Design review of a nanobody against a Reyranella sigma factor

The starting design is a 121-residue nanobody (VHH) that sits along a helix and the preceding loop of a sigma factor from Reyranella. The target sequence may cover only one domain of that protein. All structures and outcomes here are computed, with binding judged from predicted interfaces and never measured.

Target sequence: MTISSIALPAAPTPALCRQWYERHDISAAVGLARRHRQLVVDIAASYAANGRPCSDLIAEGQVGLMRAICRFDPDGGFCFEVCAALHVHAAIFDRVRGRAG

Starting nanobody: EVQLVESGGGLVQPGGSLRLSCAASGRTSSIYAMGWFRQAPGKGRELVASIIVIGGATYYPDSVEGRFTISRDNAKRMVYLQMNSLRAEDTAVYYCAAILEGDPDLNFQYWGQGTQVTVSS

Here is the predicted structure of the unmutated complex.
Amino acid sequence: MTISSIALPAAPTPALCRQWYERHDISAAVGLARRHRQLVVDIAASYAANGRPCSDLIAEGQVGLMRAICRFDPDGGFCFEVCAALHVHAAIFDRVRGRAG
Amino acid sequence: EVQLVESGGGLVQPGGSLRLSCAASGRTSSIYAMGWFRQAPGKGRELVASIIVIGGATYYPDSVEGRFTISRDNAKRMVYLQMNSLRAEDTAVYYCAAILEGDPDLNFQYWGQGTQVTVSS
């Protein structure tokens, strides 16, 4: 029986970003993706006509989130959430604008 | 080929307010997002507000949340930063910056020359 430290708060987002950026710690990247899943859904909803995003918009937003994780520089002067929002909006907007055509 | 010009900086007492303005010219239809950065002496540059042009979504770091508000006037090609409840630690040069559509890294590519904000009693 192993009791993980799940009961302890997960590392704060800046710490996960640093772990990924400096050491390419895959668990940190996974943690960032999981933590910001709702951010993707919320942004995708703002592009849906009825406020309910289809799975294609969410999937495109998830690509944007992964781009943000890969490109984020924790010393670049802004927080991860801003970087994530920029990339998620861009990926979904490009899809809606007809890049899928 | 976007030009950005800030104005509105100055000296203000703690607790006071200032409104910074950023006038955009050139190929402004290509702007994807705008932001305000600040840089205090001896420190790195810090984003304090951003706005995504499509939809108008705004984002702020915790250090200024509730005190700073970014807004955009589409008709006038202006972006504003309303700064309330100013503190000594808000003293910095403030820069307007822009991201253009199509940049795969979504970097702030275009920068104004900056406007000084000094919060001092």
């Amino acid at each position: 029986m192993t009791i993980s430290s799940i009961a302890l708060p997960a590392a704060p987002t800046p710490a996960l970003c640093r772990q990924w950026y400096e050491r390419h710690d895959i668990s940190a990247a996974v943690g960032l993706a999981r933590r910001h899943r709702q951010l993707v859904v919320d942004i995708a909803a703002s592009y849906a006509a009825n406020g309910r995003p289809c799975s294609d918009l969410i999937a495109e937003g998830q690509v944007g989130l992964m781009r943000a994780i890969c490109r984020f520089d924790p010393d670049g002067g802004f927080c991860f959430e801003v970087c994530a929002a920029l990339h998620v909006h861009a990926a979904i907007f490009d899809r809606v604008r007809g890049r899928a055509g | 080929e976007v030009q950005l010009v800030e104005s509105g900086g100055g000296l203000v007492q703690p607790g006071g307010s200032l409104r910074l303005s950023c006038a955009a010219s050139g190929r402004t239809s290509s702007i994807y997002a705008m932001g305000w950065f600040r840089q205090a002496p001896g420190k790195g540059r810090e984003l304090v507000a951003s706005i995504i042009v499509i939809g108008g979504a705004t984002y702020y770091p915790d250090s200024v949340e509730g005190r700073f508000t970014i807004s955009r006037d589409n008709a006038k090609r202006m972006v504003y930063l309303q700064m309330n409840s100013l503190r000594a630690e808000d003293t910095a040069v403030y820069y307007c910056a822009a991201i253009l559509e199509g940049d795969p890294d979504l970097n702030f590519q275009y920068w104004g020359q900056g406007t000084q904000v000094t919060v001092s009693s």

Numbering runs sequentially along each chain, without an antibody scheme, and mutations are always in the binder. The binder's framework covers the target's loop: F37 and L47 lie against target F78, and L47 also reaches V82 and makes a backbone hydrogen bond with G77. The CDRs cover the helix, with binder Y32, I52, I54, Y59, I99 and L106 spread over the stretch from target A85 to F93. In CDR3, E101 and D105 form salt bridges with target R97 and R71, respectively. Each variant is compared with the baseline, the best design up to that point.

The first variant combines I52V and I54V in CDR2, where I52 rests on target L86 and H89, and I54 on F93. It is predicted to be severely damaging, with no reliable binding pose. Valine is one carbon shorter than isoleucine, so lost reach toward the helix is a plausible cause, though either mutation could be responsible.

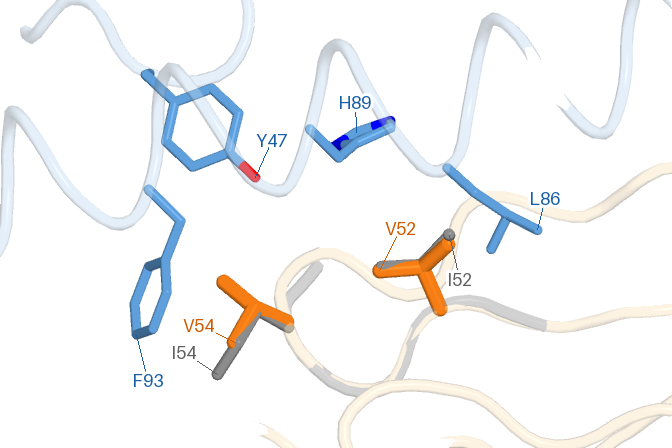
I52V and I54V laid onto the earlier pose near target L86, H89 and F93, with old side chains gray, new ones orange and target residues blue. The close-ups each come from a single predicted structure, whose polar contacts are dashed; the text goes by what most predictions agree on, which may be fewer bonds.

T58A changes a CDR2 residue that has no consistent contact with the target. The mutation is expected to enhance affinity and enters the baseline. A58 makes no steady contact either, but binder P61 now lies against target C79. Any benefit is probably indirect, perhaps a shift in how this stretch of the binder settles.

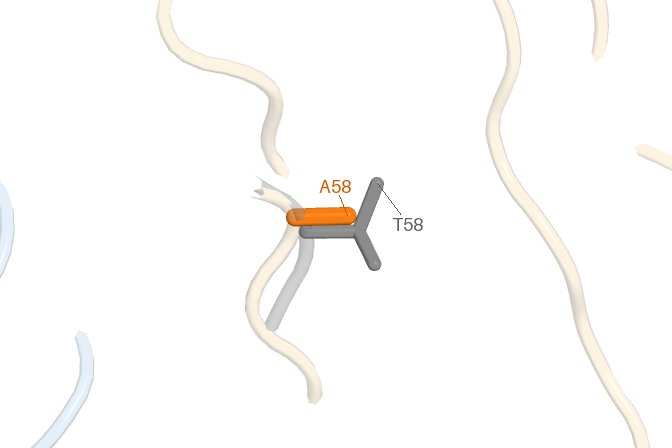
T58A, with no target residue close enough to be drawn.

E101L and D105F replace two CDR3 acids. E101 lies on target F93 and pairs with R97, while D105 pairs with R71. Together the mutations are expected to reduce affinity. L101 only grazes F93 and R97, and F105 leans on R71 without a charge to match it. The hydrophobic contact apparently fails to repay the lost salt bridges.

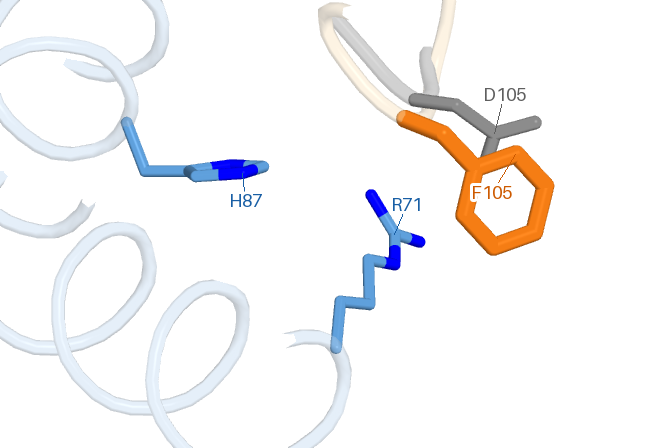
D105F beside target R71 and H87.

The next variant pairs Y59F with D105A. Y59 covers target V82, A85 and H89 and hydrogen-bonds to H89, and D105 has its salt bridge to R71. The pair is predicted to be highly damaging, and the model finds no dependable pose. Both mutations remove a polar partner for the target, so their effects cannot be separated.

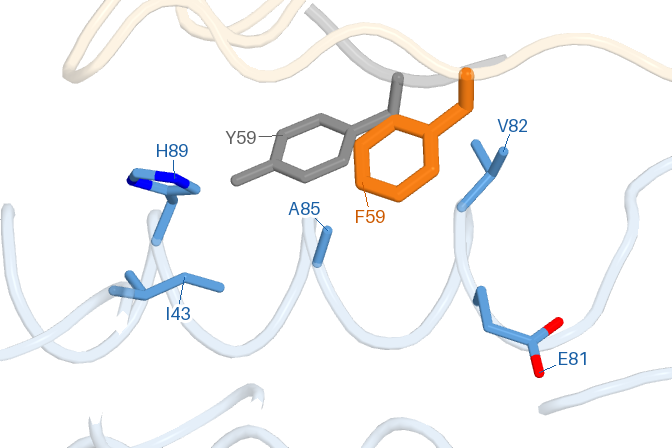
Y59F among target V82, A85 and H89.

Y59W enlarges the same ring over target V82, A85 and H89, while L106M alters a leucine that sits against target L86, H87 and A90. A large reduction in affinity is expected, again without a settled pose. Tryptophan may fit the tyrosine's site poorly, or flexible methionine may hold the helix less well than leucine.

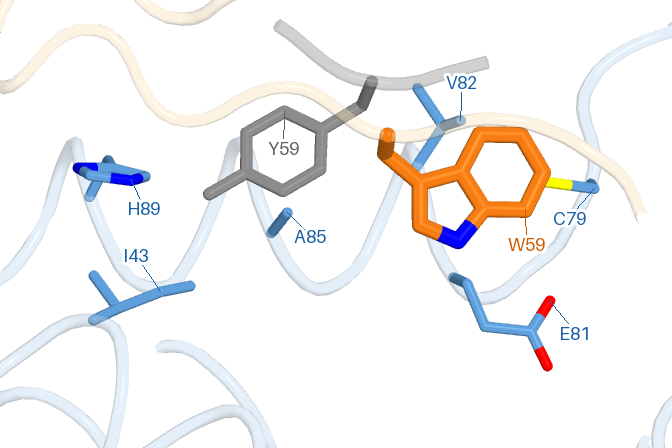
Y59W near target V82, A85 and H89.

Y32F and L106T come next. In CDR1, Y32 lies on target H89 and A90 and hydrogen-bonds to the backbone of L86 and A90, while L106 contacts L86, H87 and A90. This combination is predicted to be advantageous, and both mutations are carried forward. F32 keeps H89 and A90 and adds F93, and T106 keeps L86 and H87. Binder F108 now reaches target L86 as I52 leaves it. The hydroxyl at 32 is dispensable in this setting, perhaps because a plain ring suits the largely nonpolar helix face, but the gain belongs to the pair.

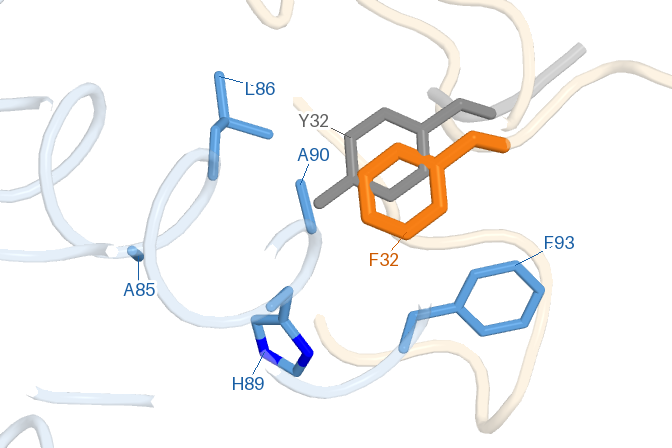
Y32F against target L86, H89, A90 and F93.

F32M and I54V change the ring lying on target H89, A90 and F93 and the isoleucine that also meets F93. Affinity is expected to fall sharply, and no convincing pose emerges. Losing a flat ring and shortening a nearby side chain may leave this end of the helix poorly covered.

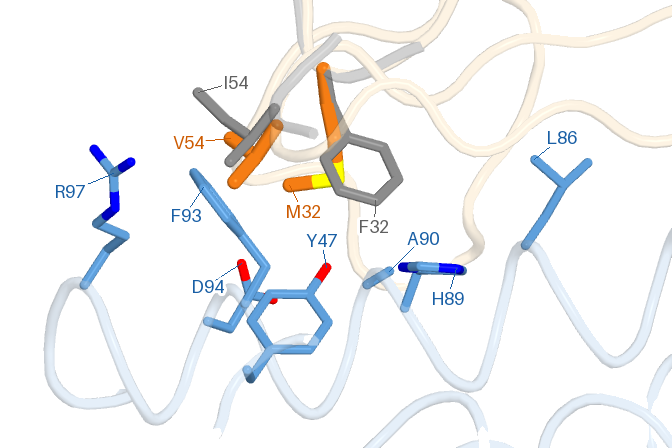
F32M and I54V laid onto the earlier pose near target H89, A90 and F93.

S50I enlarges a CDR2 serine that only brushes target V82 and L86. It is predicted to be tolerated, with no clear gain, so the baseline keeps serine. I50 and binder F32 both come to rest on target L86, but binder F108 loses L86 and T106 loses H87. The added bulk seems to redistribute the packing without improving it.

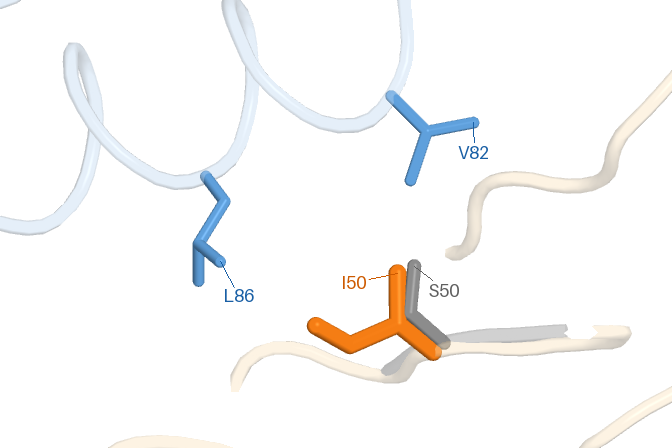
S50I next to target V82 and L86.

Y59S, made alone, removes the ring that covers target V82, A85 and H89, along with the hydroxyl's original reach to H89. The prediction is that this is very damaging, leaving no trustworthy pose. This isolates position 59 as important. Serine has a hydroxyl too, but is probably far too short to replace either the packing or the hydrogen bond.

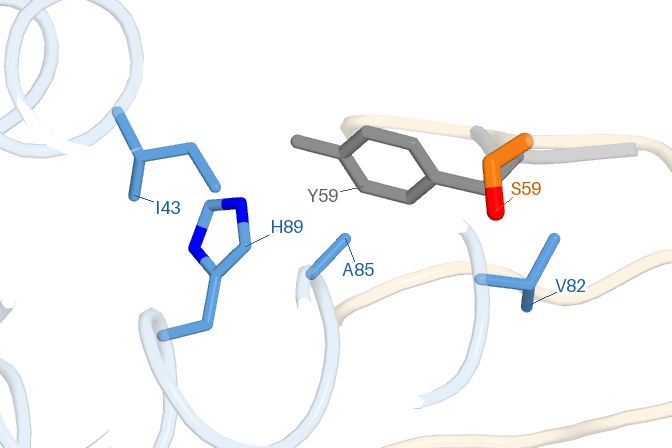
Y59S laid onto the earlier pose by target V82, A85 and H89.

P104D and D105P swap neighbors in CDR3. P104 has no regular target contact, and in the current baseline D105 only skims target R71 and H87. The swap is expected to enhance affinity and becomes the baseline. P105 nestles against target L86, H87 and A90, while D104 lies at the fringe of R71 and H87. Binder T106 gives up H87 for F78 and C83, and binder I99 and F108 leave L86. Moving the proline likely reshapes the loop, putting a nonpolar ring on the helix while keeping an acid near the arginine.

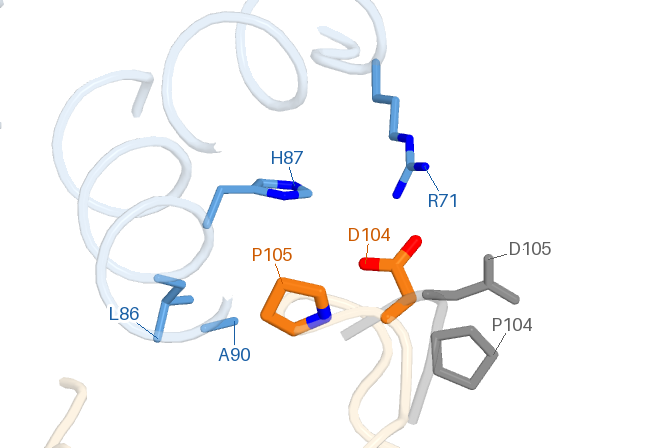
P104D and D105P near target R71, L86, H87 and A90, with the old binder laid onto the new pose.

A33W changes a CDR1 alanine in faint contact with target L86, and Y59I replaces the tyrosine on target V82, A85 and H89. The result is predicted to be strongly damaging, with no well-defined pose. Tryptophan may crowd the helix, and isoleucine offers neither a ring nor a hydrogen bond; either could explain it.

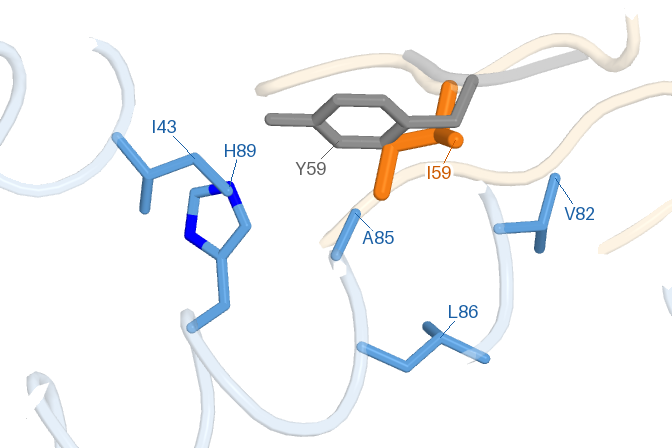
Y59I near target V82, A85, L86 and H89.

I52H and Y59K both affect the surroundings of target H89, which I52 leans on and Y59 both covers and hydrogen-bonds. They are expected to reduce affinity greatly, and the binder has no reliable placement. Two polar replacements, one positively charged, may be a poor match for that histidine and the nonpolar residues nearby.

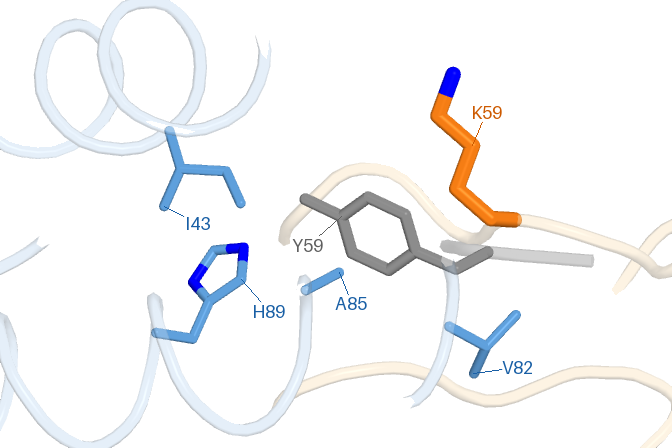
Y59K laid onto the earlier pose near target V82, A85 and H89.

F32M is now combined with Y59F, changing the ring on target H89, A90 and F93 and the tyrosine on V82, A85 and H89. This too is predicted to be severely damaging, without a credible pose. Each mutation has already appeared in another poorly scoring pair, but neither has been made alone, so the cause stays ambiguous.

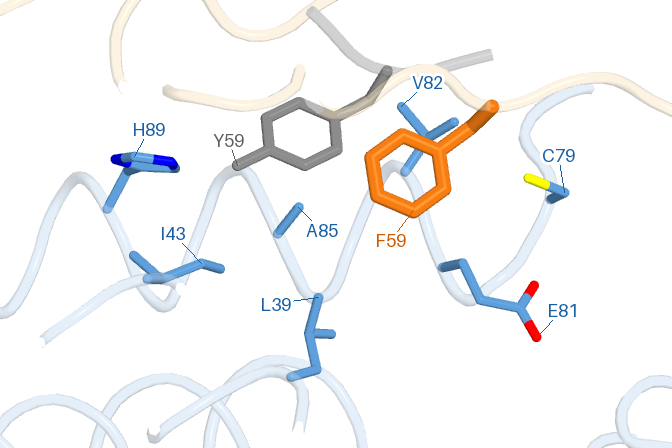
Y59F with target V82, A85 and H89 nearby.

A57V enlarges a CDR2 alanine at the edge of target H89, and T106S trims a threonine resting on target F78, C83 and L86. Reduced affinity is the expected result. V57 gains contact with H89 and binder F108 returns to L86, while S106 trades the threonine's packing for a hydrogen bond to H87. The threonine methyl may be worth more than that bond, although A57V could also contribute.

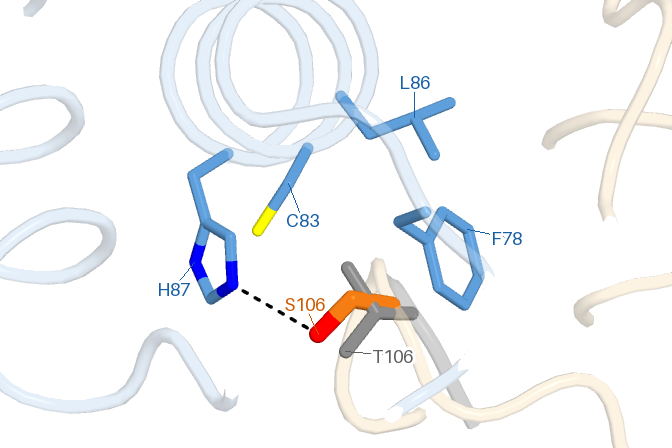
T106S among target F78, C83, L86 and H87.

I99V and E101R alter CDR3, where binder I99 now has no lasting target contact and E101 lies on target F93 without its earlier salt bridge. The pair is predicted to be advantageous and is kept. V99 stays clear of the target, and R101 still lies on F93. The new interactions come from binder D103, which forms a salt bridge and a backbone hydrogen bond with target R71. A change in loop conformation may be responsible, since the mutated residues' own contacts do not explain the gain.

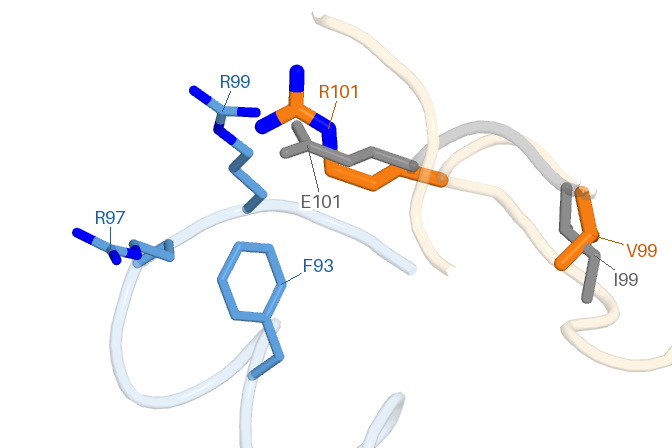
E101R and I99V with target F93, R97 and R99.

F32L replaces the ring on target H89 and A90, and A57V again enlarges the alanine bordering H89. A steep drop in affinity is expected. L32 holds only A90, and V57 hardly meets H89. Farther away, binder D103 loses its salt bridge to target R71 and T106 loses L86. The ring at 32 may help seat the whole binder, though A57V prevents a clean attribution.

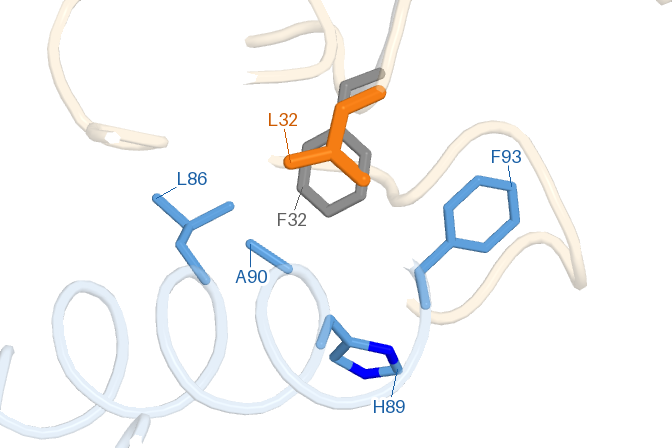
F32L facing target L86, H89, A90 and F93.

Y59E alone puts an acid in place of the tyrosine that covers target V82, A85 and H89 and hydrogen-bonds to H89. It is predicted to be damaging, though less drastically than serine was in an earlier baseline. E59 still lies on V82 and A85 but loses H89 altogether. Its longer chain probably preserves part of the packing, without reproducing the tyrosine's hold on the histidine.

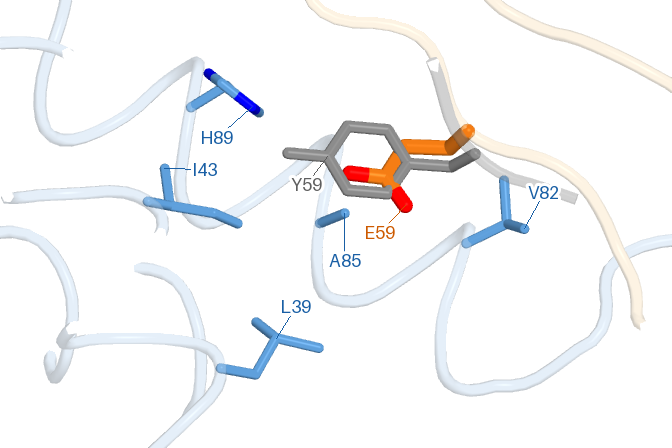
Y59E beside target V82, A85 and H89.

R101D reverses the charge of the residue on target F93, and D103W replaces the acid bound to target R71. The combination is predicted to be tolerated, and the baseline is unchanged. D101 keeps F93 and pairs with target R97, but comes close to the like charge of target D94. W103 finds no stable contact, and binder D104 takes over the salt bridge to R71. These gains and losses appear to cancel, with a neighboring acid standing in for D103.

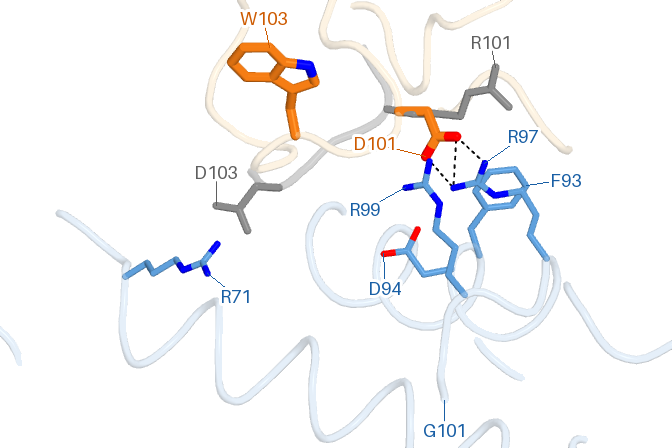
R101D and D103W near target R71, F93, D94 and R97.

S50F and Y59F place phenylalanines at the serine that grazes target V82 and L86 and the tyrosine that holds V82, A85 and H89. They are expected to reduce affinity. F50 spreads over target V82, A85, L86 and H89, while F59 lies on E81, V82 and A85 and loses H89. In the framework, binder E46 and L47 lose target G77, including the backbone hydrogen bond, and P61 loses C79. The extra bulk may lift the framework off the target's loop, adding to the cost of the missing hydroxyl.

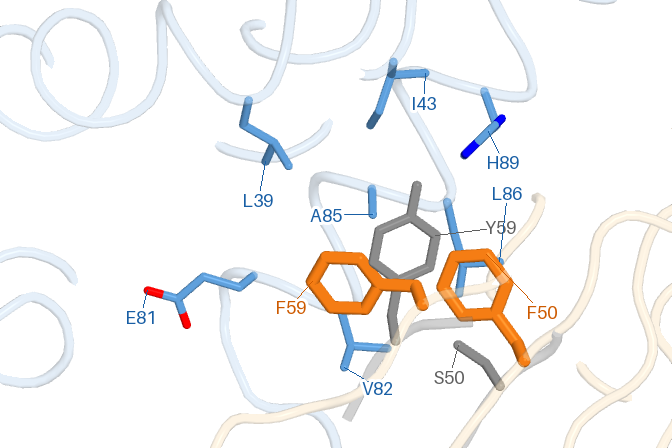
S50F and Y59F among target E81, V82, A85, L86 and H89.

The best design overall carries Y32F, T58A, I99V, E101R, P104D, D105P and L106T. Its interface is modelled with confidence, and it is expected to have much higher affinity than the starting design.

Final nanobody: EVQLVESGGGLVQPGGSLRLSCAASGRTSSIFAMGWFRQAPGKGRELVASIIVIGGAAYYPDSVEGRFTISRDNAKRMVYLQMNSLRAEDTAVYYCAAVLRGDDPTNFQYWGQGTQVTVSS

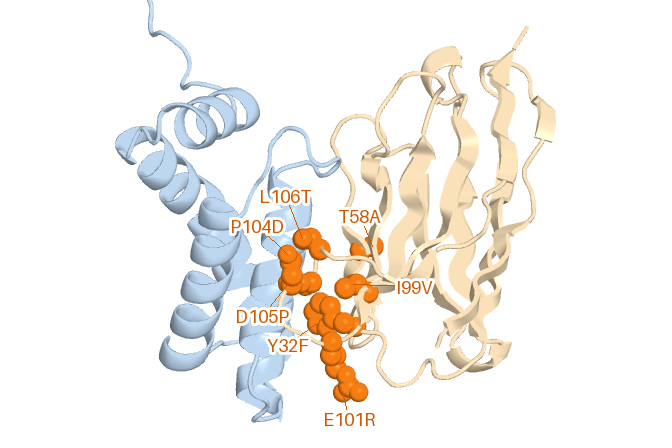
The whole final complex, with the target pale blue, the binder pale orange and the side chains that differ from the start as orange spheres.

The predictions favor a binder that covers the target helix from V82 to F93 with closely fitted, mostly nonpolar side chains. Tyrosine at binder position 59 has the strongest support: it spans target V82, A85 and H89 and hydrogen-bonds to H89, and every variant replacing it fares worse. Phenylalanine at binder 32 and isoleucines at 52 and 54 are also favored around target H89, A90 and F93, though that evidence comes only from paired mutations.

In CDR3, the predictions favor proline at 105 against target L86, H87 and A90, and compact threonine at 106 against F78, C83 and L86, with binder F108 alongside. Target R71 is best met by an acid, which can sit at binder 103 or 104. Position 101 appears to accept either charge while lying on target F93.

At the other end, the modelled interface relies on binder F37, E46, L47 and P61 staying against the target's G77 to C79 loop, and it favors alanine at 58 for reasons the contacts leave unclear. The changes to avoid are replacing Y59, removing the ring at 32, shortening the CDR2 isoleucines, and adding bulk at 33, 50 or 57, which never comes with a predicted gain.